# Editing a nanobody against a STAS domain-containing protein

The target is a STAS domain-containing protein from Chloroflexota: MTPLHEEHVALPETILGGRDATTREELLSRFRAMPANSLLVLDLETVQFMDYSWADEIIASLLKASRKAKAPRFVVVRQPSISVSESIEAAVSLHGLTCVKVDSEGKASVLGNLSPSLRQTYDMAVARGQISAQDLPDALSPSTKSNRLKELERRGLLYRVGEEVIDGGGRRFIYEPVR

The starting nanobody, numbered sequentially along its chain: QVQLQESGGGLVAAGGSLRLSCAASGNVDDILATGWYRQAPGKERELVASIRANDFTDYADSVKGRFTISRDNAKNTVYLAMASLKPEDTAVYYCAASVIDLDIDFIEDAKGFQYWGQGTQVTVSS

Co-folded model of the target and the binder:
């Protein structure tokens, strides 16, 4: 097991778009400089207000940078309030992006648009700690199982931690949830 | 505010090769997906190949092993290398770009693309 390298960033209690351009550029620059298998953790516990514009300018931009990165780098938000979560949900949904939220009890969930089957698969990965195609329902074809895990990986919701050789010489990848 | 320009189409004999280019200009940093689609007369537009984040690529079954999609970020250009061309590959080929992070279902159905090129004709003679 190779844990993600975490970098934590705390944010001001009130965050408004257009007034935090330096913060945006600093966060993006810092994120792009992080090594492979790093996790940028936005600690939102003390954030009382974040408008939609900041969520769009910063959170969506970080997620876009994560999706465009040549090396795997990830973003999570921790302990957002209900209203901050709604701002993030609205911003990421507009772009088709998804963002991992970790609540005060440590439970991970996904903000944004994710199909019921992909969301169920992510939730299973959270509950088990690890997931592979072997864990998905037997009624699904092998290609369907693999495609669901690959799509969650592409979205930055799972990351690959290993592989195992199976009968017949094929390989099965092992994933952990980004949290 | 993205513009797409296709080039590289033409007439080619069966078994030949072509490389299509899709050059993007404007707010190119917003692009999250690029796809090549084709439409033959009287038929629906269909996916040929797509490229998404981290060079995730998808191909129609009919072109796997013959076509390759690639990206040159320095030139903001996506290429479709087409080899072993068959008469059934004859179509107008369209480049499409999305600023939305599309799932494969949207890609396969040509949904969620905001920007389309004008198309380039590929004709494969028997």
């Amino acid at each position: 097991m190779t844990p993600l390298h975490e970098e934590h960033v705390a944010l001001p209690e009130t965050i408004l778009g257009g007034r935090d351009a330096t913060t945006r550029e600093e966060l993006l620059s810092r994120f792009r400089a992080m090594p492979a298998n790093s996790l940028l953790v936005l600690d939102l516990e003390t954030v009382q207000f974040m408008d939609y514009s900041w969520a769009d300018e910063i959170i969506a931009s970080l997620l876009k940078a994560s999706r465009k990165a040549k090396a795997p780098r990830f973003v999570v938000v921790r302990q957002p309030s209900i209203s901050v979560s709604e701002s993030i949900e609205a911003a990421v949904s507009l772009h088709g992006l998804t963002c991992v939220k970790v609540d005060s009890e440590g439970k991970a969930s996904v903000l944004g648009n994710l199909s019921p089957s992909l969301r169920q698969t992510y939730d299973m990965a959270v509950a088990r700690g690890q997931i592979s195609a072997q864990d998905l329902p037997d009624a699904l074809s092998p290609s369907t199982k693999s495609n669901r895990l690959k799509e969650l990986e592409r979205r930055g919701l799972l990351y690959r931690v290993g592989e195992e050789v199976i009968d017949g010489g094929g390989r099965r990848f092992i994933y952990e949830p980004v949290r | 505010q993205v513009q797409l320009q296709e080039s590289g189409g033409g007439l080619v004999a069966a078994g030949g090769s072509l490389r299509l280019s899709c050059a993007a200009s404007g707010n190119v940093d917003d692009i999250l997906a690029t796809g090549w689609y084709r439409q033959a007369p009287g038929k629906e537009r269909e996916l040929v190949a797509s490229i998404r984040a981290n060079d995730f690529t998808d191909y129609a079954d009919s072109v796997k092993g013959r076509f390759t999609i690639s990206r040159d970020n320095a030139k903001n250009t996506v290429y479709l290398a087409m080899a072993s061309l068959k008469p059934e590959d004859t179509a107008v080929y369209y480049c499409a770009a999305s600023v939305i992070d599309l799932d494969i279902d949207f890609i396969e159905d040509a949904k969620g693309f905001q920007y389309w090129g004008q198309g380039t004709q590929v004709t494969v003679s028997s």

All structures and outcomes here are computed predictions about the binding interface, not measurements.

## Asn54→Arg and Phe56→Glu

Problem: This CDR2 variant is predicted to bind better than the starting design, our current lead. Agree or disagree?

Solution: Disagree; it is predicted to bind worse. In the lead, Asn54 makes a backbone hydrogen bond with target Arg67, and Phe56 rests against target Arg154. The variant has no reliable pose, and either edit could be responsible.

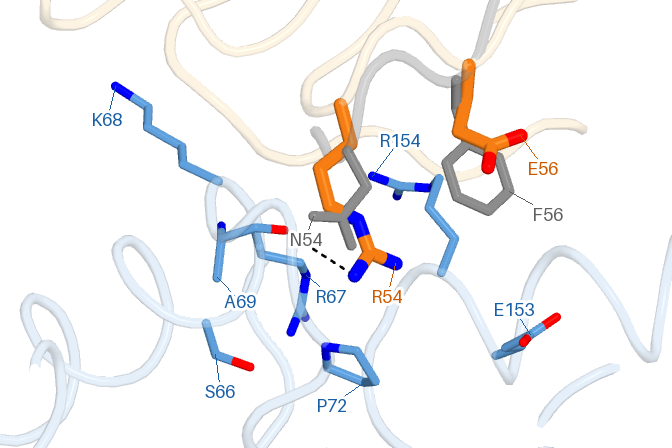
Asn54→Arg and Phe56→Glu near target Arg67 and Arg154, with old side chains gray, new ones orange and target residues blue. Only one of the repeated predictions is pictured each time, with dashes for its possible hydrogen bonds; the text follows the consensus of the predictions, so the two can differ.

## Leu32→Glu and Ile100→Thr

Problem: May I ask whether these edits are bad news for predicted binding?

Solution: Neither good nor bad. CDR1's Leu32 lies against target Lys64 and CDR3's Ile100 against target His95, while their replacements make no lasting contact. The pose shifts and binder Thr57 and Asp58 engage target Lys150, perhaps compensating. The lead stays.

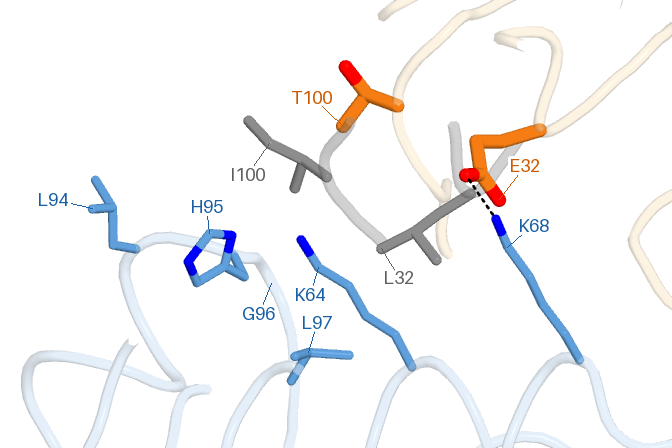
Leu32→Glu and Ile100→Thr with target Lys64, Lys68 and His95.

## Asp101→Asn and Asp103→Trp

Problem: Which way does predicted binding move with these CDR3 edits?

Solution: Downward. Both aspartates form salt bridges with target Arg154, and Asp103 also pairs with target Arg155. The variant cannot be placed with confidence, plausibly because it removes two negative charges facing a positive patch.

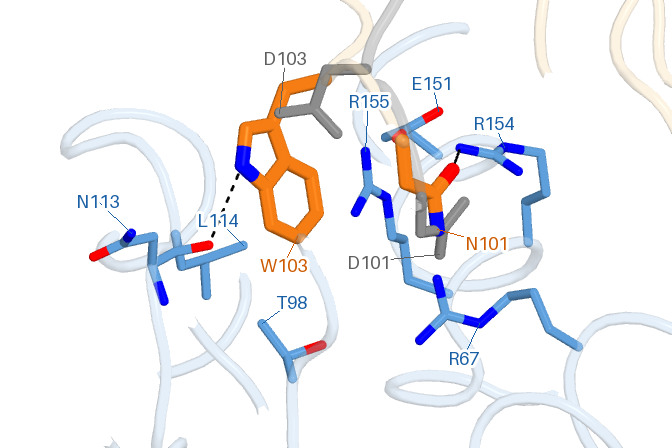
Asp101→Asn and Asp103→Trp with target Arg154 and Arg155.

## Asn54→Lys

Problem: Relative to the current lead, is this variant predicted to bind more tightly or more loosely?

Solution: More loosely, with no dependable pose. Lysine could in principle keep Asn54's backbone bond to target Arg67. As with arginine earlier, however, its positive charge may be unwelcome beside target Arg67 and Lys68.

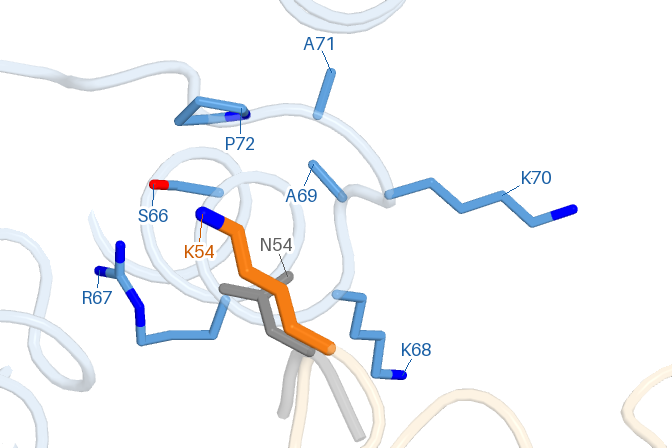
Asn54→Lys, laid onto the earlier design's pose, with target Arg67 and Lys68.

## Arg52→Tyr

Problem: This CDR2 variant is predicted to outperform the current lead. Agree or disagree?

Solution: Agree; it is predicted to bind better. Arg52 forms a salt bridge with target Glu151 but presses against the like-charged target Arg154. Tyrosine gives up the bridge and keeps the packing, probably offering that arginine an aromatic face without the repulsion. Binder Leu32, Asp55 and Phe56 gain contacts with target Lys68, Lys70 and Glu153, respectively. This variant becomes the lead.

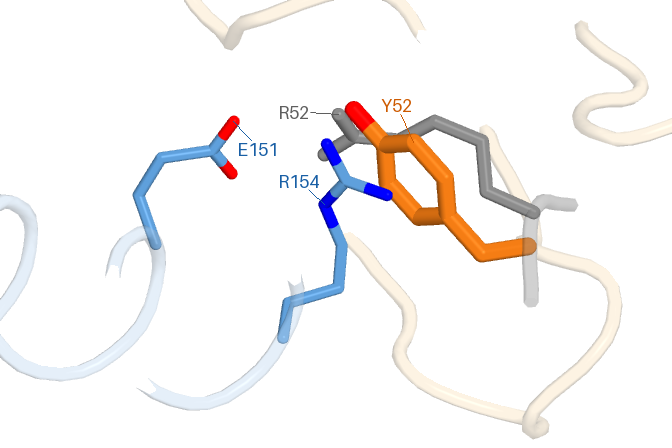
Arg52→Tyr with target Glu151 and Arg154.

## Ala53→Ser

Problem: Would you say this CDR2 edit is bad news for predicted binding?

Solution: Yes, very bad news. Ala53 now nestles against target Lys68, whereas the serine variant finds no convincing pose. A hydroxyl may suit that close contact poorly, though the contacts do not explain so large a drop.

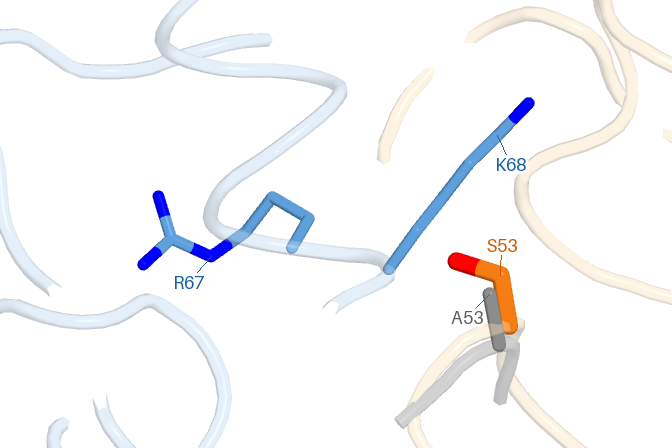
Ala53→Ser with target Arg67 and Lys68.

## Tyr52→Arg and Thr57→Ala

Problem: In which direction do these edits move predicted binding?

Solution: Downward. Arg52 recovers its salt bridge to target Glu151, along with its like-charge encounter with target Arg154. Ala57 lacks Thr57's backbone hydrogen bond to target Lys150. The result fits a preference for tyrosine at 52, although the second edit may contribute.

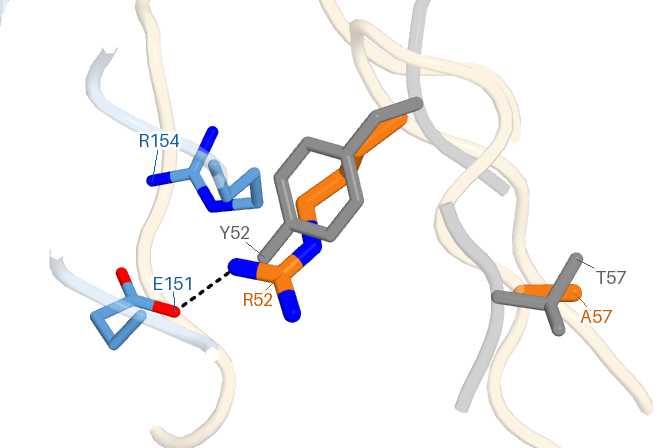
Tyr52→Arg and Thr57→Ala with target Glu151 and Arg154.

## Tyr52→Trp and Ala53→Val

Problem: Is this variant expected to be a tighter or a looser binder than the current lead?

Solution: Much looser. Tyr52 leans on target Arg154 and Ala53 on target Lys68. With both enlarged, no trustworthy pose emerges. Crowding is possible, but we cannot assign it to either edit.

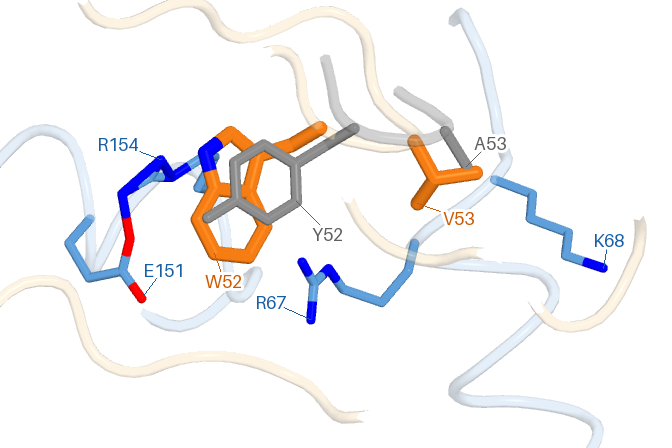
Tyr52→Trp and Ala53→Val with target Lys68 and Arg154.

## Tyr52→Asp

Problem: This variant is a better predicted binder than the current lead. Agree or disagree?

Solution: Disagree; it is predicted to bind far worse, and its placement is uncertain. Aspartate complements the charge of target Arg154, but probably cannot replace the broad surface that tyrosine lays against it.

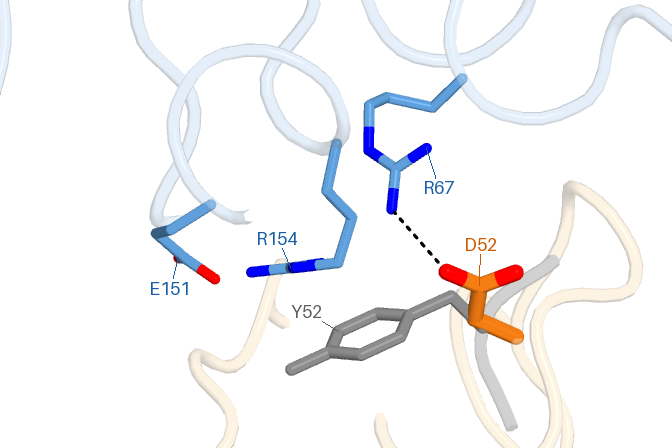
Tyr52→Asp with target Arg67, Glu151 and Arg154.

## Leu32→Gly and Asp58→Ile

Problem: If I may ask, do these edits harm predicted binding?

Solution: Yes, greatly, leaving no reliable pose. Leu32 sits against target Lys68, while CDR2's Asp58 has no persistent contact in this lead. Glycine removes the packing side chain and may loosen CDR1, but it is not tested alone.

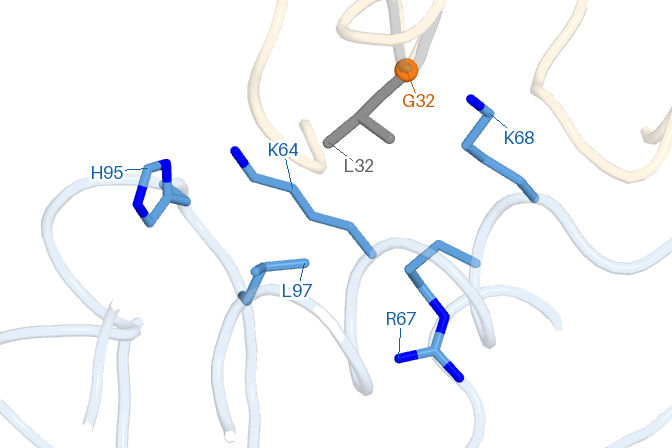
Leu32→Gly, laid onto the earlier design's pose, with target Lys64, Arg67 and Lys68.

## Asp29→Lys and Tyr52→Ser

Problem: Where does predicted binding go with this pair?

Solution: Sharply downward. CDR1's Asp29 has a backbone hydrogen bond with target Lys68, and Tyr52 covers target Arg154. The variant cannot be positioned confidently. Placing lysine near lysine and removing the ring are both plausible causes.

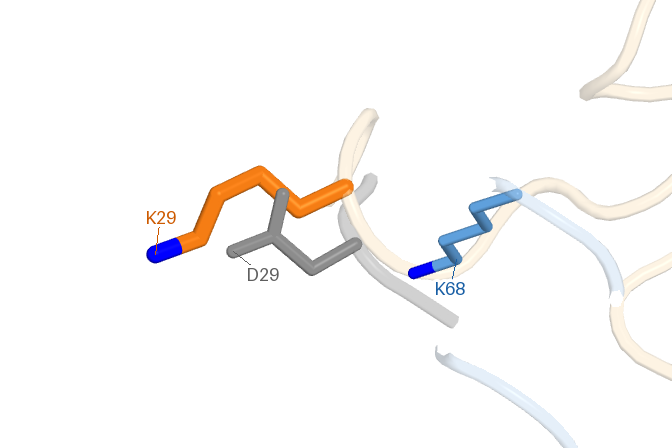
Asp29→Lys with target Lys68.

## Asp29→Phe and Asp103→Tyr

Problem: Against the current lead, is this variant's modelled binding tighter or looser?

Solution: Far looser, with no credible pose. Asp29 bonds to target Lys68, while Asp103 now only grazes the region around target Arg154 and Arg155. Trading two acids for bulky rings may weaken attraction to these basic patches.

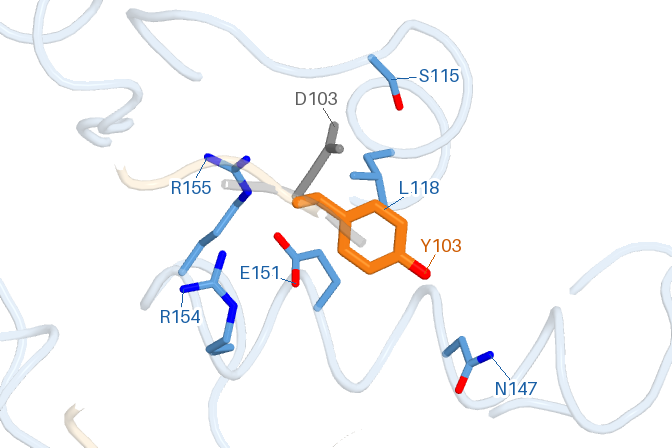
Asp29→Phe's partner edit, Asp103→Tyr, with target Glu151, Arg154 and Arg155.

## Ile104→Arg and Ala110→Gly

Problem: This CDR3 variant is expected to bind better than the current lead. Agree or disagree?

Solution: Agree; predicted binding improves. Ile104 only brushes target Glu151, whereas Arg104 lies along target Asn147 and Glu151 and makes a backbone hydrogen bond with the latter. Binder Asp103 gains a hydrogen bond to the backbone of target Ser115. Arginine's reach and charge may suit this acidic spot. Position 110 has no stable contact either way, but glycine could affect the loop's shape. Both edits carry forward.

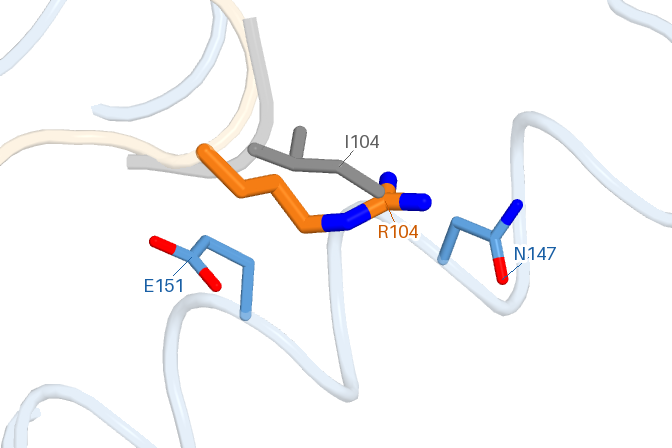
Ile104→Arg with target Asn147 and Glu151.

## Tyr52→Asp and Asp103→Glu

Problem: Might I ask whether this pair is bad news for predicted binding?

Solution: Yes, and by a wide margin. Asp52 stays against target Arg154 and adds salt bridges with it and target Arg67. Glu103 keeps the bond to target Ser115 and pairs with target Arg155, but leaves target Leu118. Meanwhile, binder Leu32, Phe56 and Asp101 lose contacts with target Lys68, Lys150 and Arg155, respectively. The new charge pairs apparently cannot offset these losses, echoing the result for Asp52 alone.

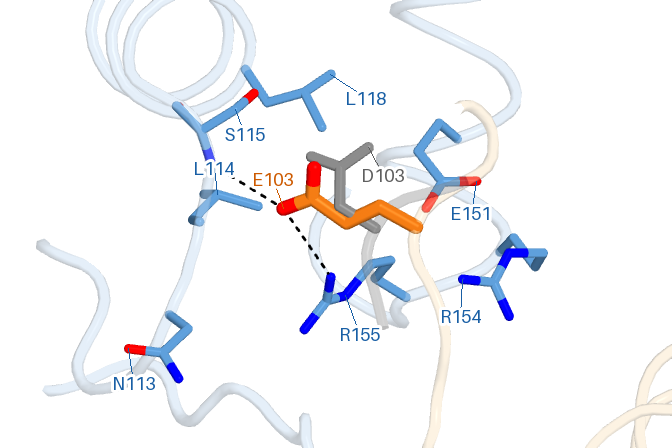
Asp103→Glu with target Ser115, Leu118 and Arg155.

## Phe56→Leu

Problem: Which way does this edit push predicted binding?

Solution: Steeply downward. Phe56 spans target Lys150, Glu153 and Arg154, while leucine reaches only Arg154. Binder Leu32, Thr57 and Asp101 also lose contacts. A flat ring probably fits across these long side chains better than a branched one does.

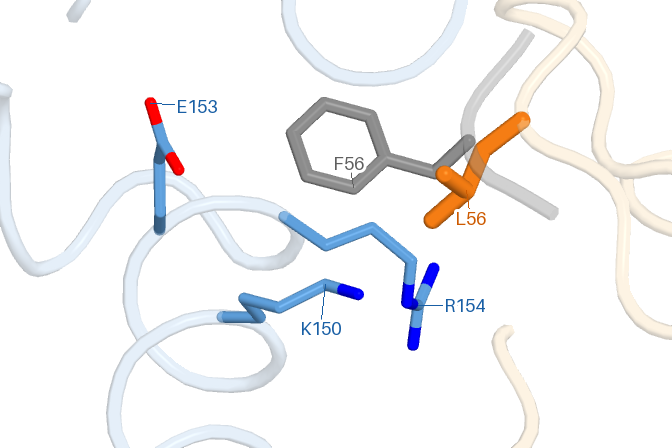
Phe56→Leu with target Lys150, Glu153 and Arg154.

## Asp58→Ile and Glu108→Leu

Problem: Compared with the current lead, is this variant predicted to be tighter or looser?

Solution: Tighter. Asp58 forms a salt bridge with target Lys150 in this lead, and isoleucine gives it up. CDR3 position 108 has no lasting contact before or after, and several contacts elsewhere disappear, so the contacts do not explain the gain. Both edits carry forward. Ile58's presence here hints that Gly32 drove their earlier joint decline, though the backgrounds differ.

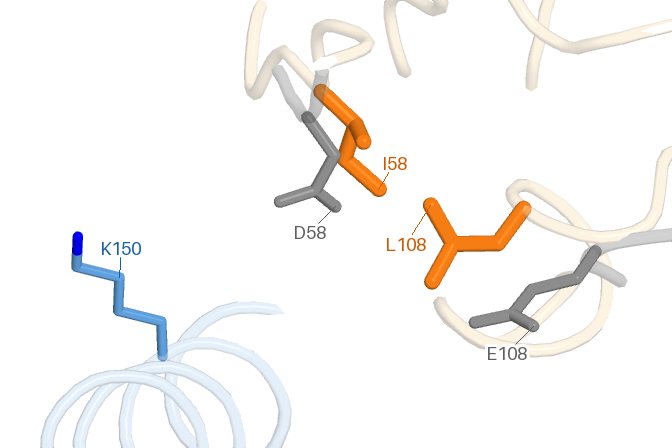
Asp58→Ile and Glu108→Leu with target Lys150.

## Tyr52→Leu and Phe56→Ile

Problem: This variant should beat the current lead in predicted binding. Agree or disagree?

Solution: Disagree; it is predicted to bind far worse. Both original rings contact target Arg154, and Phe56 also meets target Lys150. Their aliphatic replacements yield no dependable pose, suggesting that hydrophobicity alone is insufficient here.

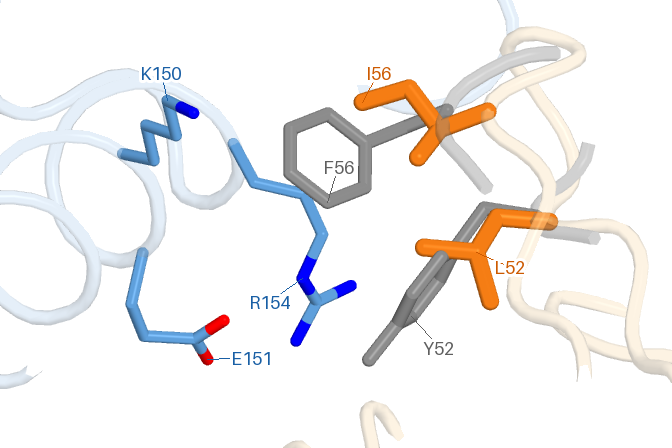
Tyr52→Leu and Phe56→Ile with target Lys150 and Arg154.

## Ile100→Arg

Problem: Would you mind telling me whether this edit is bad news for predicted binding?

Solution: It is neither good nor bad. Arginine preserves isoleucine's packing against target His95 and adds a hydrogen bond to the backbone of target Leu94, while binder Asp101 loses contact with target Arg67. These changes may cancel, and the lead keeps Ile100.

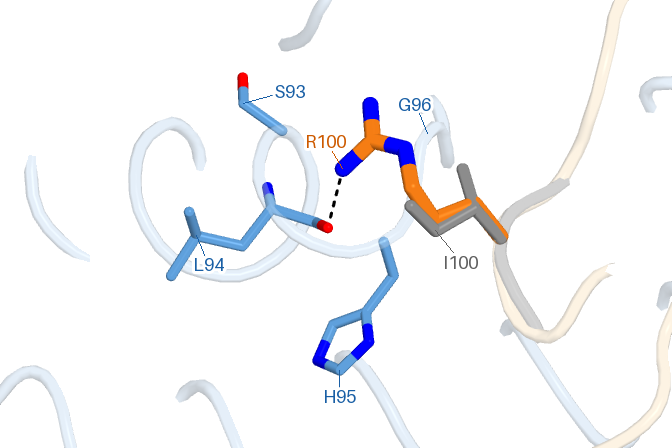
Ile100→Arg with target Leu94 and His95.

## The final design

The best design carries Arg52→Tyr, Asp58→Ile, Ile104→Arg, Glu108→Leu and Ala110→Gly. It is predicted to bind far better than the start, with moderate confidence in the modelled interface.

Its sequence: QVQLQESGGGLVAAGGSLRLSCAASGNVDDILATGWYRQAPGKERELVASIYANDFTIYADSVKGRFTISRDNAKNTVYLAMASLKPEDTAVYYCAASVIDLDRDFILDGKGFQYWGQGTQVTVSS

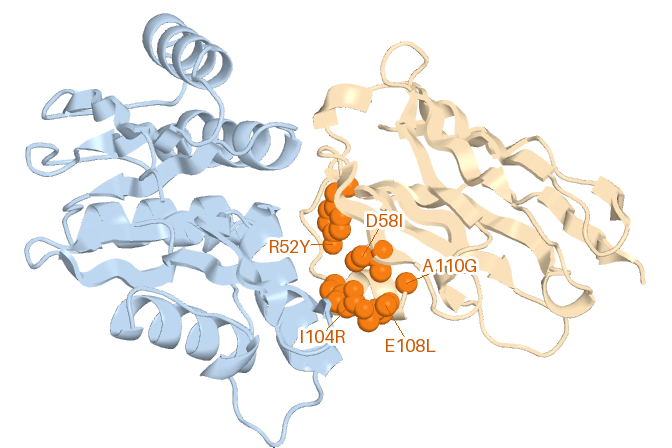
The final complex, with the target pale blue, the binder pale orange and side chains that differ from the start as orange spheres.

## What this target wants from a binder

The predictions favor aromatic packing around target Arg154, supplied by binder Tyr52 and Phe56, with the latter also covering target Lys150. These have the clearest support from single edits.

Against target Lys68, they favor keeping binder Asp29, Leu32, a small Ala53 and a neutral Asn54, with Asp55 pairing with target Lys70. In CDR3, Asp101 supplies a salt bridge to target Arg154 and a backbone bond to target His95, while Leu102 makes a backbone bond with target Arg154. The predictions also favor retaining Asp103 and placing arginine at 104 near target Asn147, although these positions are only tested in paired edits. Binder position 100 accepts either isoleucine or arginine.

The predictions argue against positive charge at binder positions 52 and 54, serine at 53, and replacing either CDR2 ring with a smaller side chain. Even on this basic surface, they favor preserving that packing over trading it for extra salt bridges.